# Mutating a nanobody against a VOC domain-containing protein

The target is a VOC domain-containing protein: MIAYVTVGANDIARAERFYSAFLPALGYVLERYHGDLSYILPRQAGQSFAPPDFYVKSPFDGGAAVPGNGNMTAFEASGQAQVRALHAAALAAGGADEGQPGFRDAYGPHFYVGYLRDPDGNKIALFSSNPADPGRDG

The starting nanobody, numbered sequentially: QLQLVESGGGLVQAGGSMRLSCAASRNIASFFVGWHRQAPGKQRELVAKIYRTSTDYADSVKGRFTISRDNTKNTVYLQMNSLKVEDTAVYYCAAWKPALTGAYWGQGTQVTVSS

Predicted structure:
């Protein structure tokens, strides 16, 4: 099980504005930690473990934060409408569009995804596979 | 911010037992929580830590000390059995997140083991 994930930020306040535009709607609670950000998704009743924490931090070595090519963090939304709403909120909060919410031919017919870059270039996905929503083929 | 308060320290005879408590001001389920101790003239040393279900102990206390947590009470315990005079120290609770810098510290509780 993944215990936590980190992304690097060059401006913590800027990253906070971006991530706080959508993570709370997904149930995350922000805990500021000595100038860094810790987004926690609380354990639900019946779970053995809390879901992984998401950290936003300055790099340990003091150098500039840079995104890794091929790296991505994906967050599950409740449905296609939430994917659209949170993708738009993230853009308004300083993100860049890396792929509008929609289906992709390479993926399953219910996989609905939007892609973003955070203000430091880290790739983020927001997705839903909710079977109550229409699939790509109806 | 997170506040930690230790309790349960005091005077105990060698061979005896004692339980320390560390009460947190809020939820600490996603933190490492550790008990450190500092004997007079010595550096502070980690004696036990807990993260999720994982526990770890200093060699000097293995088999005698047990760390546990009750997340419903935001409290971490150190059960100390078979106490020795060399266990005499101020015991500090600390909480920290993996891969983030810094820690939150309690004020400490004195444990004195008499022969």
């Amino acid at each position: 099980m993944i215990a936590y994930v980190t992304v690097g930020a060059n401006d913590i306040a800027r990253a906070e504005r971006f991530y706080s535009a959508f993570l709370p709607a997904l149930g995350y609670v922000l805990e500021r930690y000595h100038g860094d950000l810790s987004y926690i998704l609380p354990r639900q009743a019946g779970q053995s473990f809390a879901p992984p924490d998401f950290y936003v931090k300055s790099p340990f070595d003091g150098g500039a934060a840079v995104p890794g090519n091929g790296n991505m963090t994906a967050f599950e939304a409740s449905g296609q409408a939430q994917v659209r709403a949170l993708h738009a909120a993230a853009l308004a909060a300083g993100g860049a569009d890396e792929g509008q919410p929609g289906f992709r031919d390479a993926y399953g017919p219910h996989f609905y995804v939007g892609y973003l870059r955070d203000p430091d270039g880290n790739k983020i996905a927001l997705f839903s596979s909710n079977p109550a929503d229409p699939g790509r083929d109806g | 911010q997170l506040q930690l308060v230790e309790s349960g320290g005091g005077l105990v005879q060698a061979g005896g037992s004692m339980r320390l408590s560390c009460a947190a001001s809020r939820n600490i389920a996603s933190f490492f929580v550790g008990w450190h101790r500092q004997a007079p003239g010595k550096q502070r040393e980690l004696v036990a830590k807990i993260y999720r279900t994982s526990t770890d102990y200093a060699d000097s206390v293995k088999g005698r000390f047990t760390i546990s947590r009750d997340n419903t009470k935001n409290t971490v315990y150190l059960q100390m059995n078979s106490l020795k005079v060399e266990d005499t120290a101020v015991y500090y609770c600390a909480a920290w997140k993996p891969a983030l810098t810094g820690a939150y510290w309690g004020q400490g509780t004195q444990v004195t083991v008499s022969s």

None of these binders has been made or tested, so all structures and binding effects are computed predictions.

## Design 1: Arg26Met/Pro98Ala

Binder Arg26, in CDR1, forms a salt bridge with target Glu31, while Pro98, in CDR3, rests against target Tyr4 and Tyr55. When you put Arg26Met/Pro98Ala into the binder, predicted affinity falls, and the starting nanobody remains the working design. No reliable pose emerges. Losing either the charge or the rigid proline ring could be responsible.

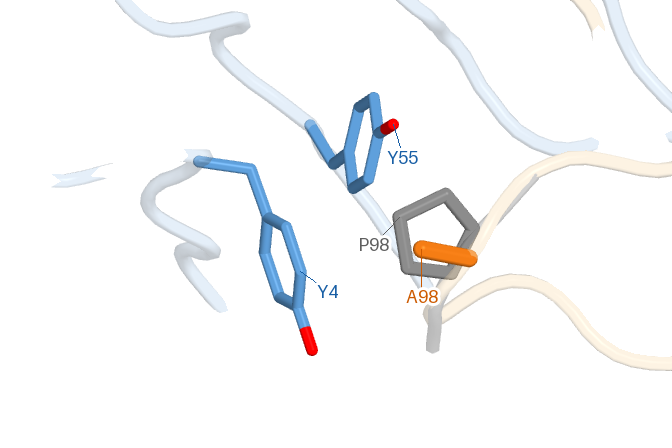
Pro98Ala beside target Tyr4 and Tyr55, with the old side chain gray, the new one orange and target residues blue. Dashes in these pictures mark polar contacts in a single prediction; some don't hold up in repeat predictions, and the text doesn't count them.

## Design 2: Phe31Tyr/Ala103Ser

In CDR1, Phe31 lies against target Glu31 and Tyr33; in CDR3, Ala103 grazes target Tyr33 and His34. The variant is predicted to bind more strongly than the working design, and both mutations are kept.

Binder Tyr31 preserves the packing and adds a hydrogen bond to target Glu31, Ser103 stays peripheral, and binder Thr53 now meets target Phe49. The tyrosine hydroxyl is a plausible contributor, though neither mutation is tried alone.

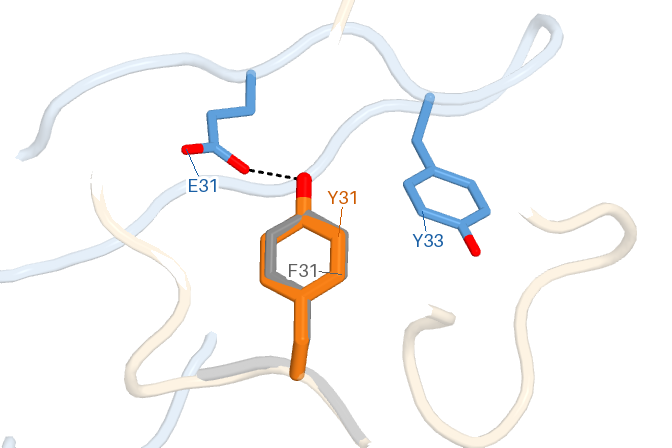
Phe31Tyr with target Glu31 and Tyr33.

## Design 3: Thr53Val

Thr53, in CDR2, leans on target Phe49. With Thr53Val, the modelled association seems to hold, and the working design keeps threonine. The similarly shaped valine makes the same contact, suggesting that the hydroxyl is dispensable. Binder Lys97 loses its salt bridge to target Asp53 at no evident cost.

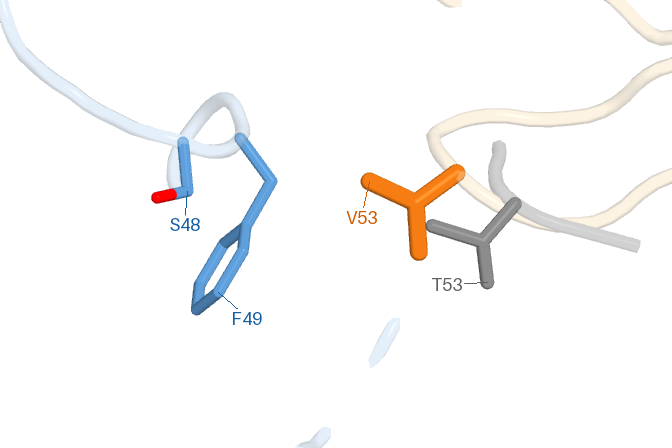
Thr53Val with target Ser48 and Phe49.

## Design 4: Tyr31Lys/Lys97Trp

Binder Tyr31 engages target Glu31 and Tyr33. Lys97, in CDR3, forms salt bridges with target Glu31 and Asp53, hydrogen-bonds to Ser38, and lies along Tyr33 and Tyr55. These mutations send predicted affinity sharply down and are dropped. The binder cannot be placed with confidence. A bulky, neutral tryptophan probably suits this acidic site poorly, although the lost tyrosine may also matter.

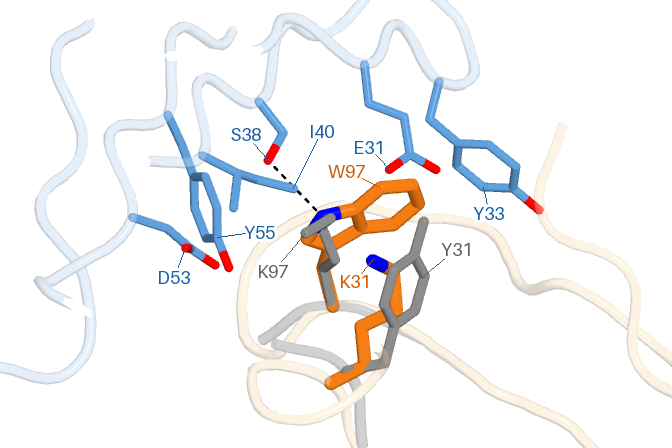
Lys97Trp and Tyr31Lys among target Glu31, Tyr33, Ser38, Asp53 and Tyr55.

## Design 5: Ala29Glu/Asp56Ser/Thr101Lys

Ala29 in CDR1 and Asp56 in CDR2 make no lasting target contact, and Thr101 in CDR3 only brushes target Tyr33, His34 and Asp36. The binder bearing all three mutations outperforms the working design in the predictions and replaces it.

Glu29 forms a salt bridge with target Arg43, Lys101 lies against target Phe60, and Ser56 remains uninvolved. Binder Pro98 loses touch with target Tyr55. Longer side chains reaching new partners may explain the gain, but their shares cannot be separated.

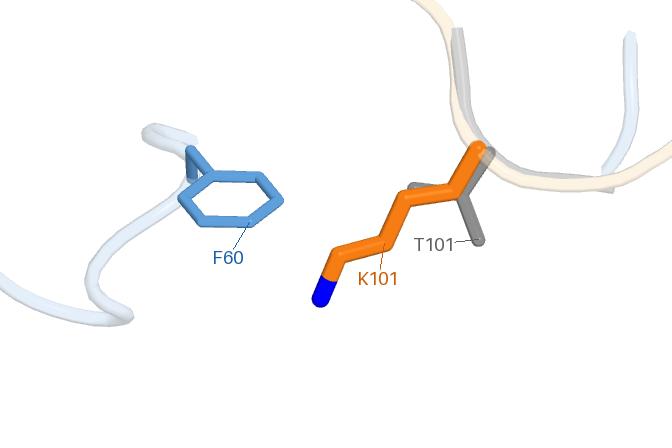
Thr101Lys with target Phe60.

## Design 6: Gly102Ser

The backbone of Gly102, in CDR3, hydrogen-bonds to target Tyr33. When you put serine here, predicted affinity falls steeply, so glycine stays. There is no trustworthy pose to inspect. The loop may lack room for a side chain, or need backbone angles that only glycine adopts easily.

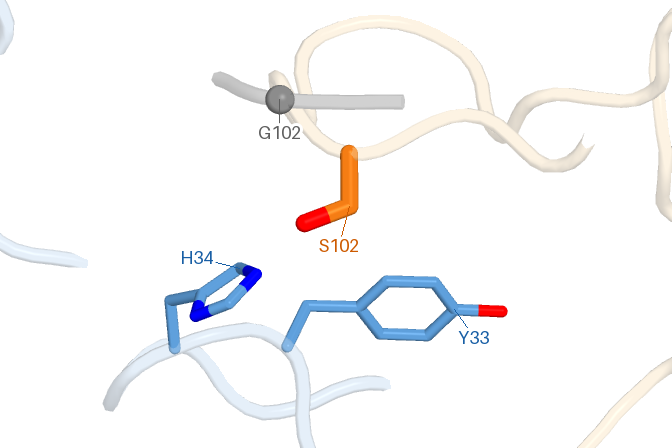
Gly102Ser with target Tyr33 and His34.

## Design 7: Tyr51Val/Lys97Thr

Tyr51, in CDR2, touches target Ala3, and binder Lys97 holds target Glu31, Tyr33, Ser38 and Tyr55. The variant is predicted to bind less strongly than the working design and is set aside.

Val51 no longer reaches the target steadily. Thr97 retains target Tyr33 and Tyr55, even hydrogen-bonding to the latter, but gives up Glu31 and Ser38. Binder Tyr31 switches its hydrogen bond from target Glu31 to Ser38, and binder Pro98 leaves target Tyr4. New hydrogen bonds apparently cannot repay the lost charge pairing and packing.

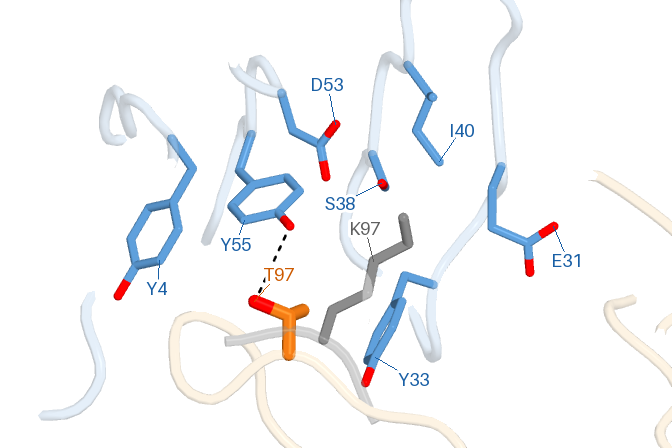
Lys97Thr among target Glu31, Tyr33, Ser38, Asp53 and Tyr55.

## Design 8: Lys97Leu/Leu100Tyr/Lys101Met

Within CDR3, Lys97 pairs with target Glu31, Leu100 nestles among target Tyr33, Asp36, Tyr55 and Lys57, and Lys101 meets target Phe60. With these mutations, the modelled association deteriorates greatly, and none is kept. No dependable pose results. Removing two positive charges could hurt, as could crowding the leucine's site with a ring.

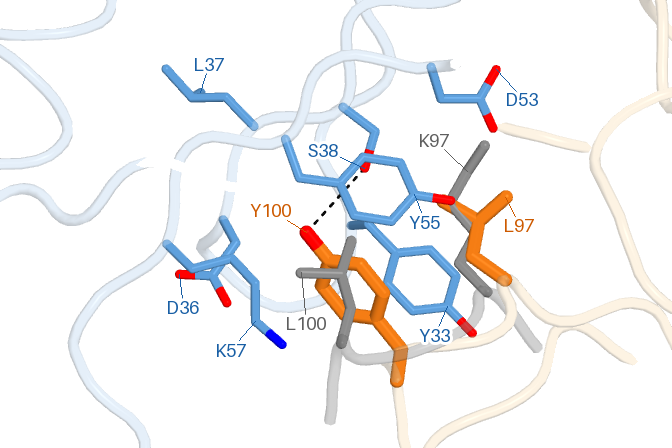
Lys97Leu and Leu100Tyr among target Tyr33, Asp36, Ser38, Tyr55 and Lys57.

## Design 9: Tyr31Lys

Binder Tyr31 hydrogen-bonds to target Glu31 and rests on target Tyr33. Modified through Tyr31Lys alone, the binder loses predicted affinity, so tyrosine stays.

Lys31 forms a salt bridge with target Glu31, but binder Arg26 loses its own, and the ring's packing disappears. The mutation seems merely to trade one salt bridge for another while sacrificing an aromatic contact. The milder loss than in design 4 suggests that Lys97Trp added harm there.

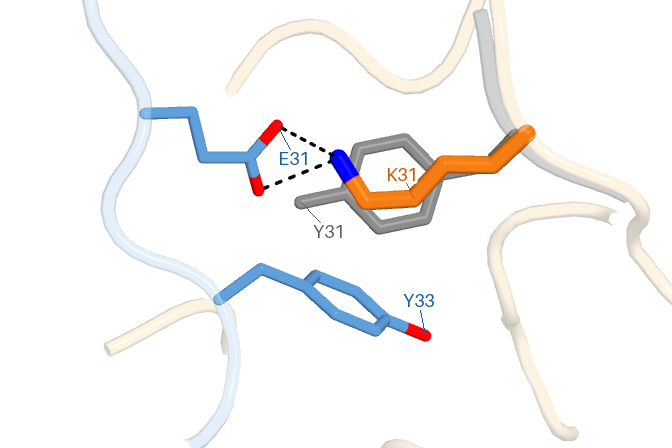
Tyr31Lys with target Glu31 and Tyr33.

## Design 10: Tyr31Asn/Lys97Ile

Binder Tyr31 and Lys97 both contact target Glu31 and Tyr33. The binder bearing Tyr31Asn/Lys97Ile falls far short of the working design in the predictions and is discarded. Its pose is uncertain, but asparagine probably cannot match the ring's reach, and isoleucine offers no charge to the glutamate.

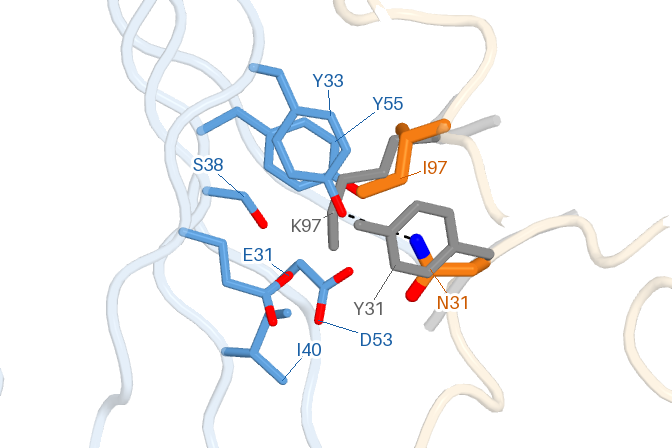
Lys97Ile and Tyr31Asn among target Glu31, Tyr33, Ser38, Asp53 and Tyr55.

## Design 11: Pro98Ala/Tyr104Pro

In CDR3, Pro98 sits against target Tyr4, and Tyr104 against target Tyr33 and His34. When you introduce both mutations, predicted affinity plunges, and neither is retained. Without a credible pose the cause is unclear, though proline at 104 removes an aromatic surface and may distort a loop already loosened at 98.

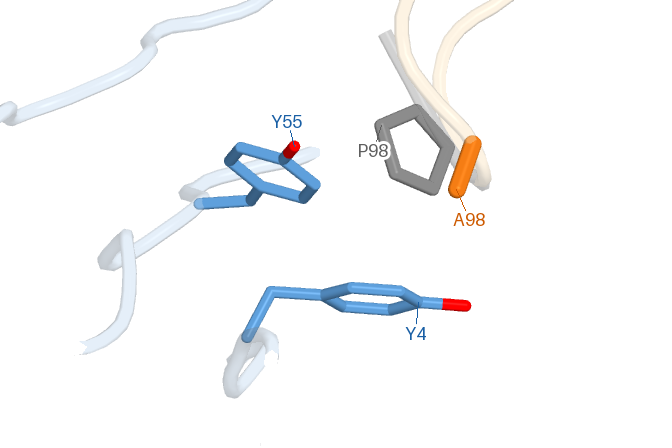
Pro98Ala with target Tyr4 and Tyr55.

## Design 12: Pro98Ile

Binder Pro98 contacts target Tyr4. The Pro98Ile variant is predicted to bind less strongly than the working design, which keeps proline.

Isoleucine only skims that tyrosine. Binder Ser30 and Ala99 gain contacts, but CDR2 loses contacts with target Ala3, Phe49 and Ala50. Proline may help set how the whole binder sits.

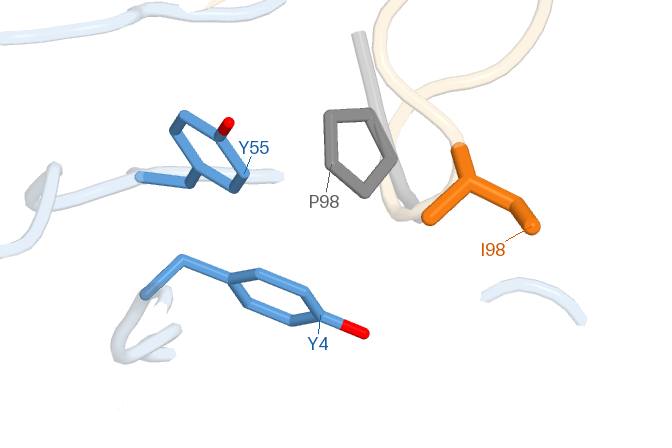
Pro98Ile with target Tyr4 and Tyr55.

## Design 13: Pro98Phe/Ala99Leu

Binder Pro98 and Ala99 both touch target Tyr4, and the alanine's backbone hydrogen-bonds to target Lys57. With Pro98Phe/Ala99Leu, the modelled association weakens severely, and the pair is dropped. No convincing pose is found; two larger side chains may overfill this space.

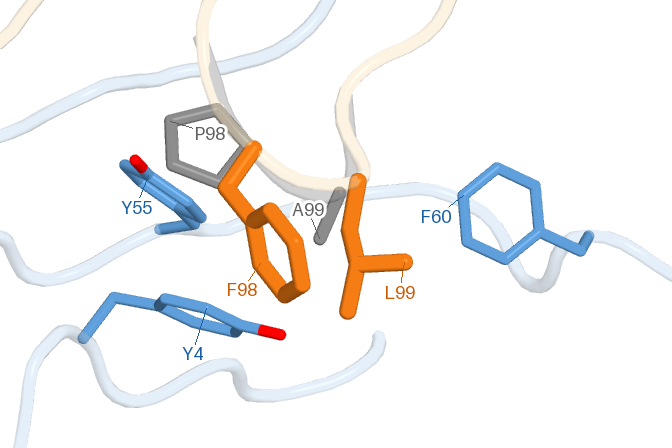
Ala99Leu and Pro98Phe with target Tyr4, Tyr55 and Phe60.

## Design 14: Phe32Val

Phe32, in CDR1, has no persistent contact with the target. Modified through Phe32Val, the binder gains predicted affinity and becomes the working design.

Val32 has no lasting contact either, so its own interactions do not explain the gain. Binder Ser30 now meets target Ile40 and binder Pro98 regains target Tyr55, while binder Arg26 loses its packing against target Glu31 but keeps the salt bridge. The smaller residue may let the loops settle differently.

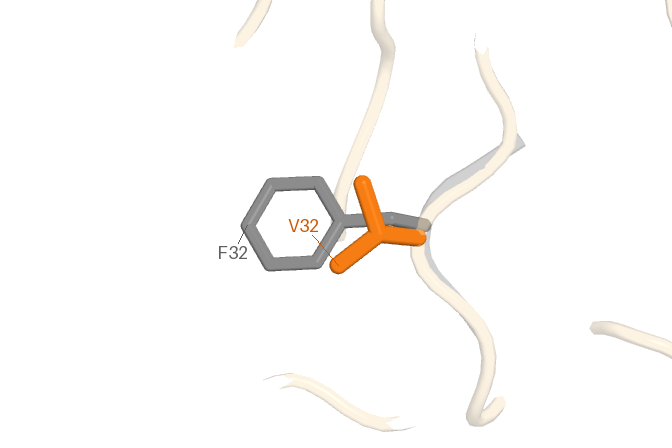
Phe32Val, with no target residue close enough to be drawn.

## Design 15: Pro98Ile

Binder Pro98 now rests on target Tyr4 and Tyr55. In this background, the binder bearing Pro98Ile underperforms the working design in the predictions and is not kept. Ile98 touches only target Tyr4, and binder Ser30 and Arg52 lose their packing against target Ile40 and Ala3, respectively. Again, proline's shape seems to matter beyond its own contacts.

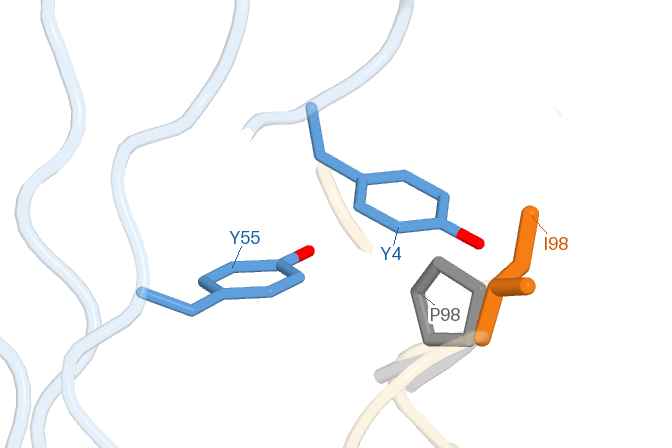
Pro98Ile with target Tyr4 and Tyr55.

## What this target wants from a binder

The best design carries Ala29Glu/Phe31Tyr/Phe32Val/Asp56Ser/Thr101Lys/Ala103Ser: QLQLVESGGGLVQAGGSMRLSCAASRNIESYVVGWHRQAPGKQRELVAKIYRTSTSYADSVKGRFTISRDNTKNTVYLQMNSLKVEDTAVYYCAAWKPALKGSYWGQGTQVTVSS

It is predicted to bind far better than the starting nanobody, with moderate confidence in its modelled interface.

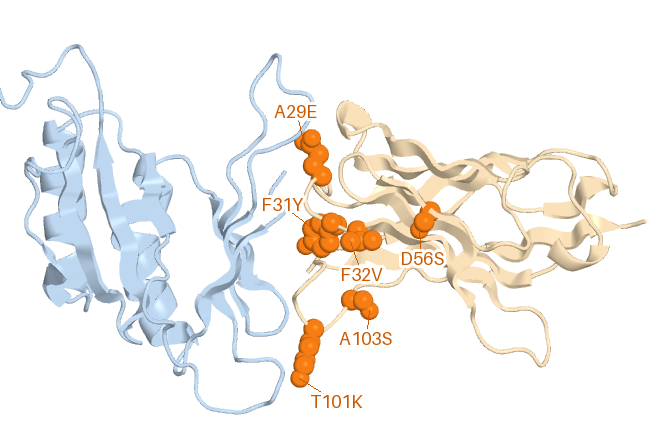
The final complex, with the target pale blue, the binder pale orange and side chains that differ from the start as orange spheres.

The predictions favor a CDR3 fitted closely to target Tyr4, Tyr33 and Tyr55. On the binder, that means a long, positive Lys97, a rigid Pro98 and glycine at 102. Small Ala99, aliphatic Leu100 and aromatic Tyr104 complete the surface, though these, like Lys97, are changed only in combination.

Around this core, they favor binder Tyr31 and Arg26 facing target Glu31, and valine over phenylalanine at binder position 32. An acidic residue at 29 near target Arg43 and a long side chain at 101 near target Phe60 may also help, while position 53 accepts threonine or valine.

They argue against removing the charge at binder position 97, adding bulk at 98 and 99, giving 102 a side chain, or trading the ring at 31 for a charge that competes with an existing salt bridge.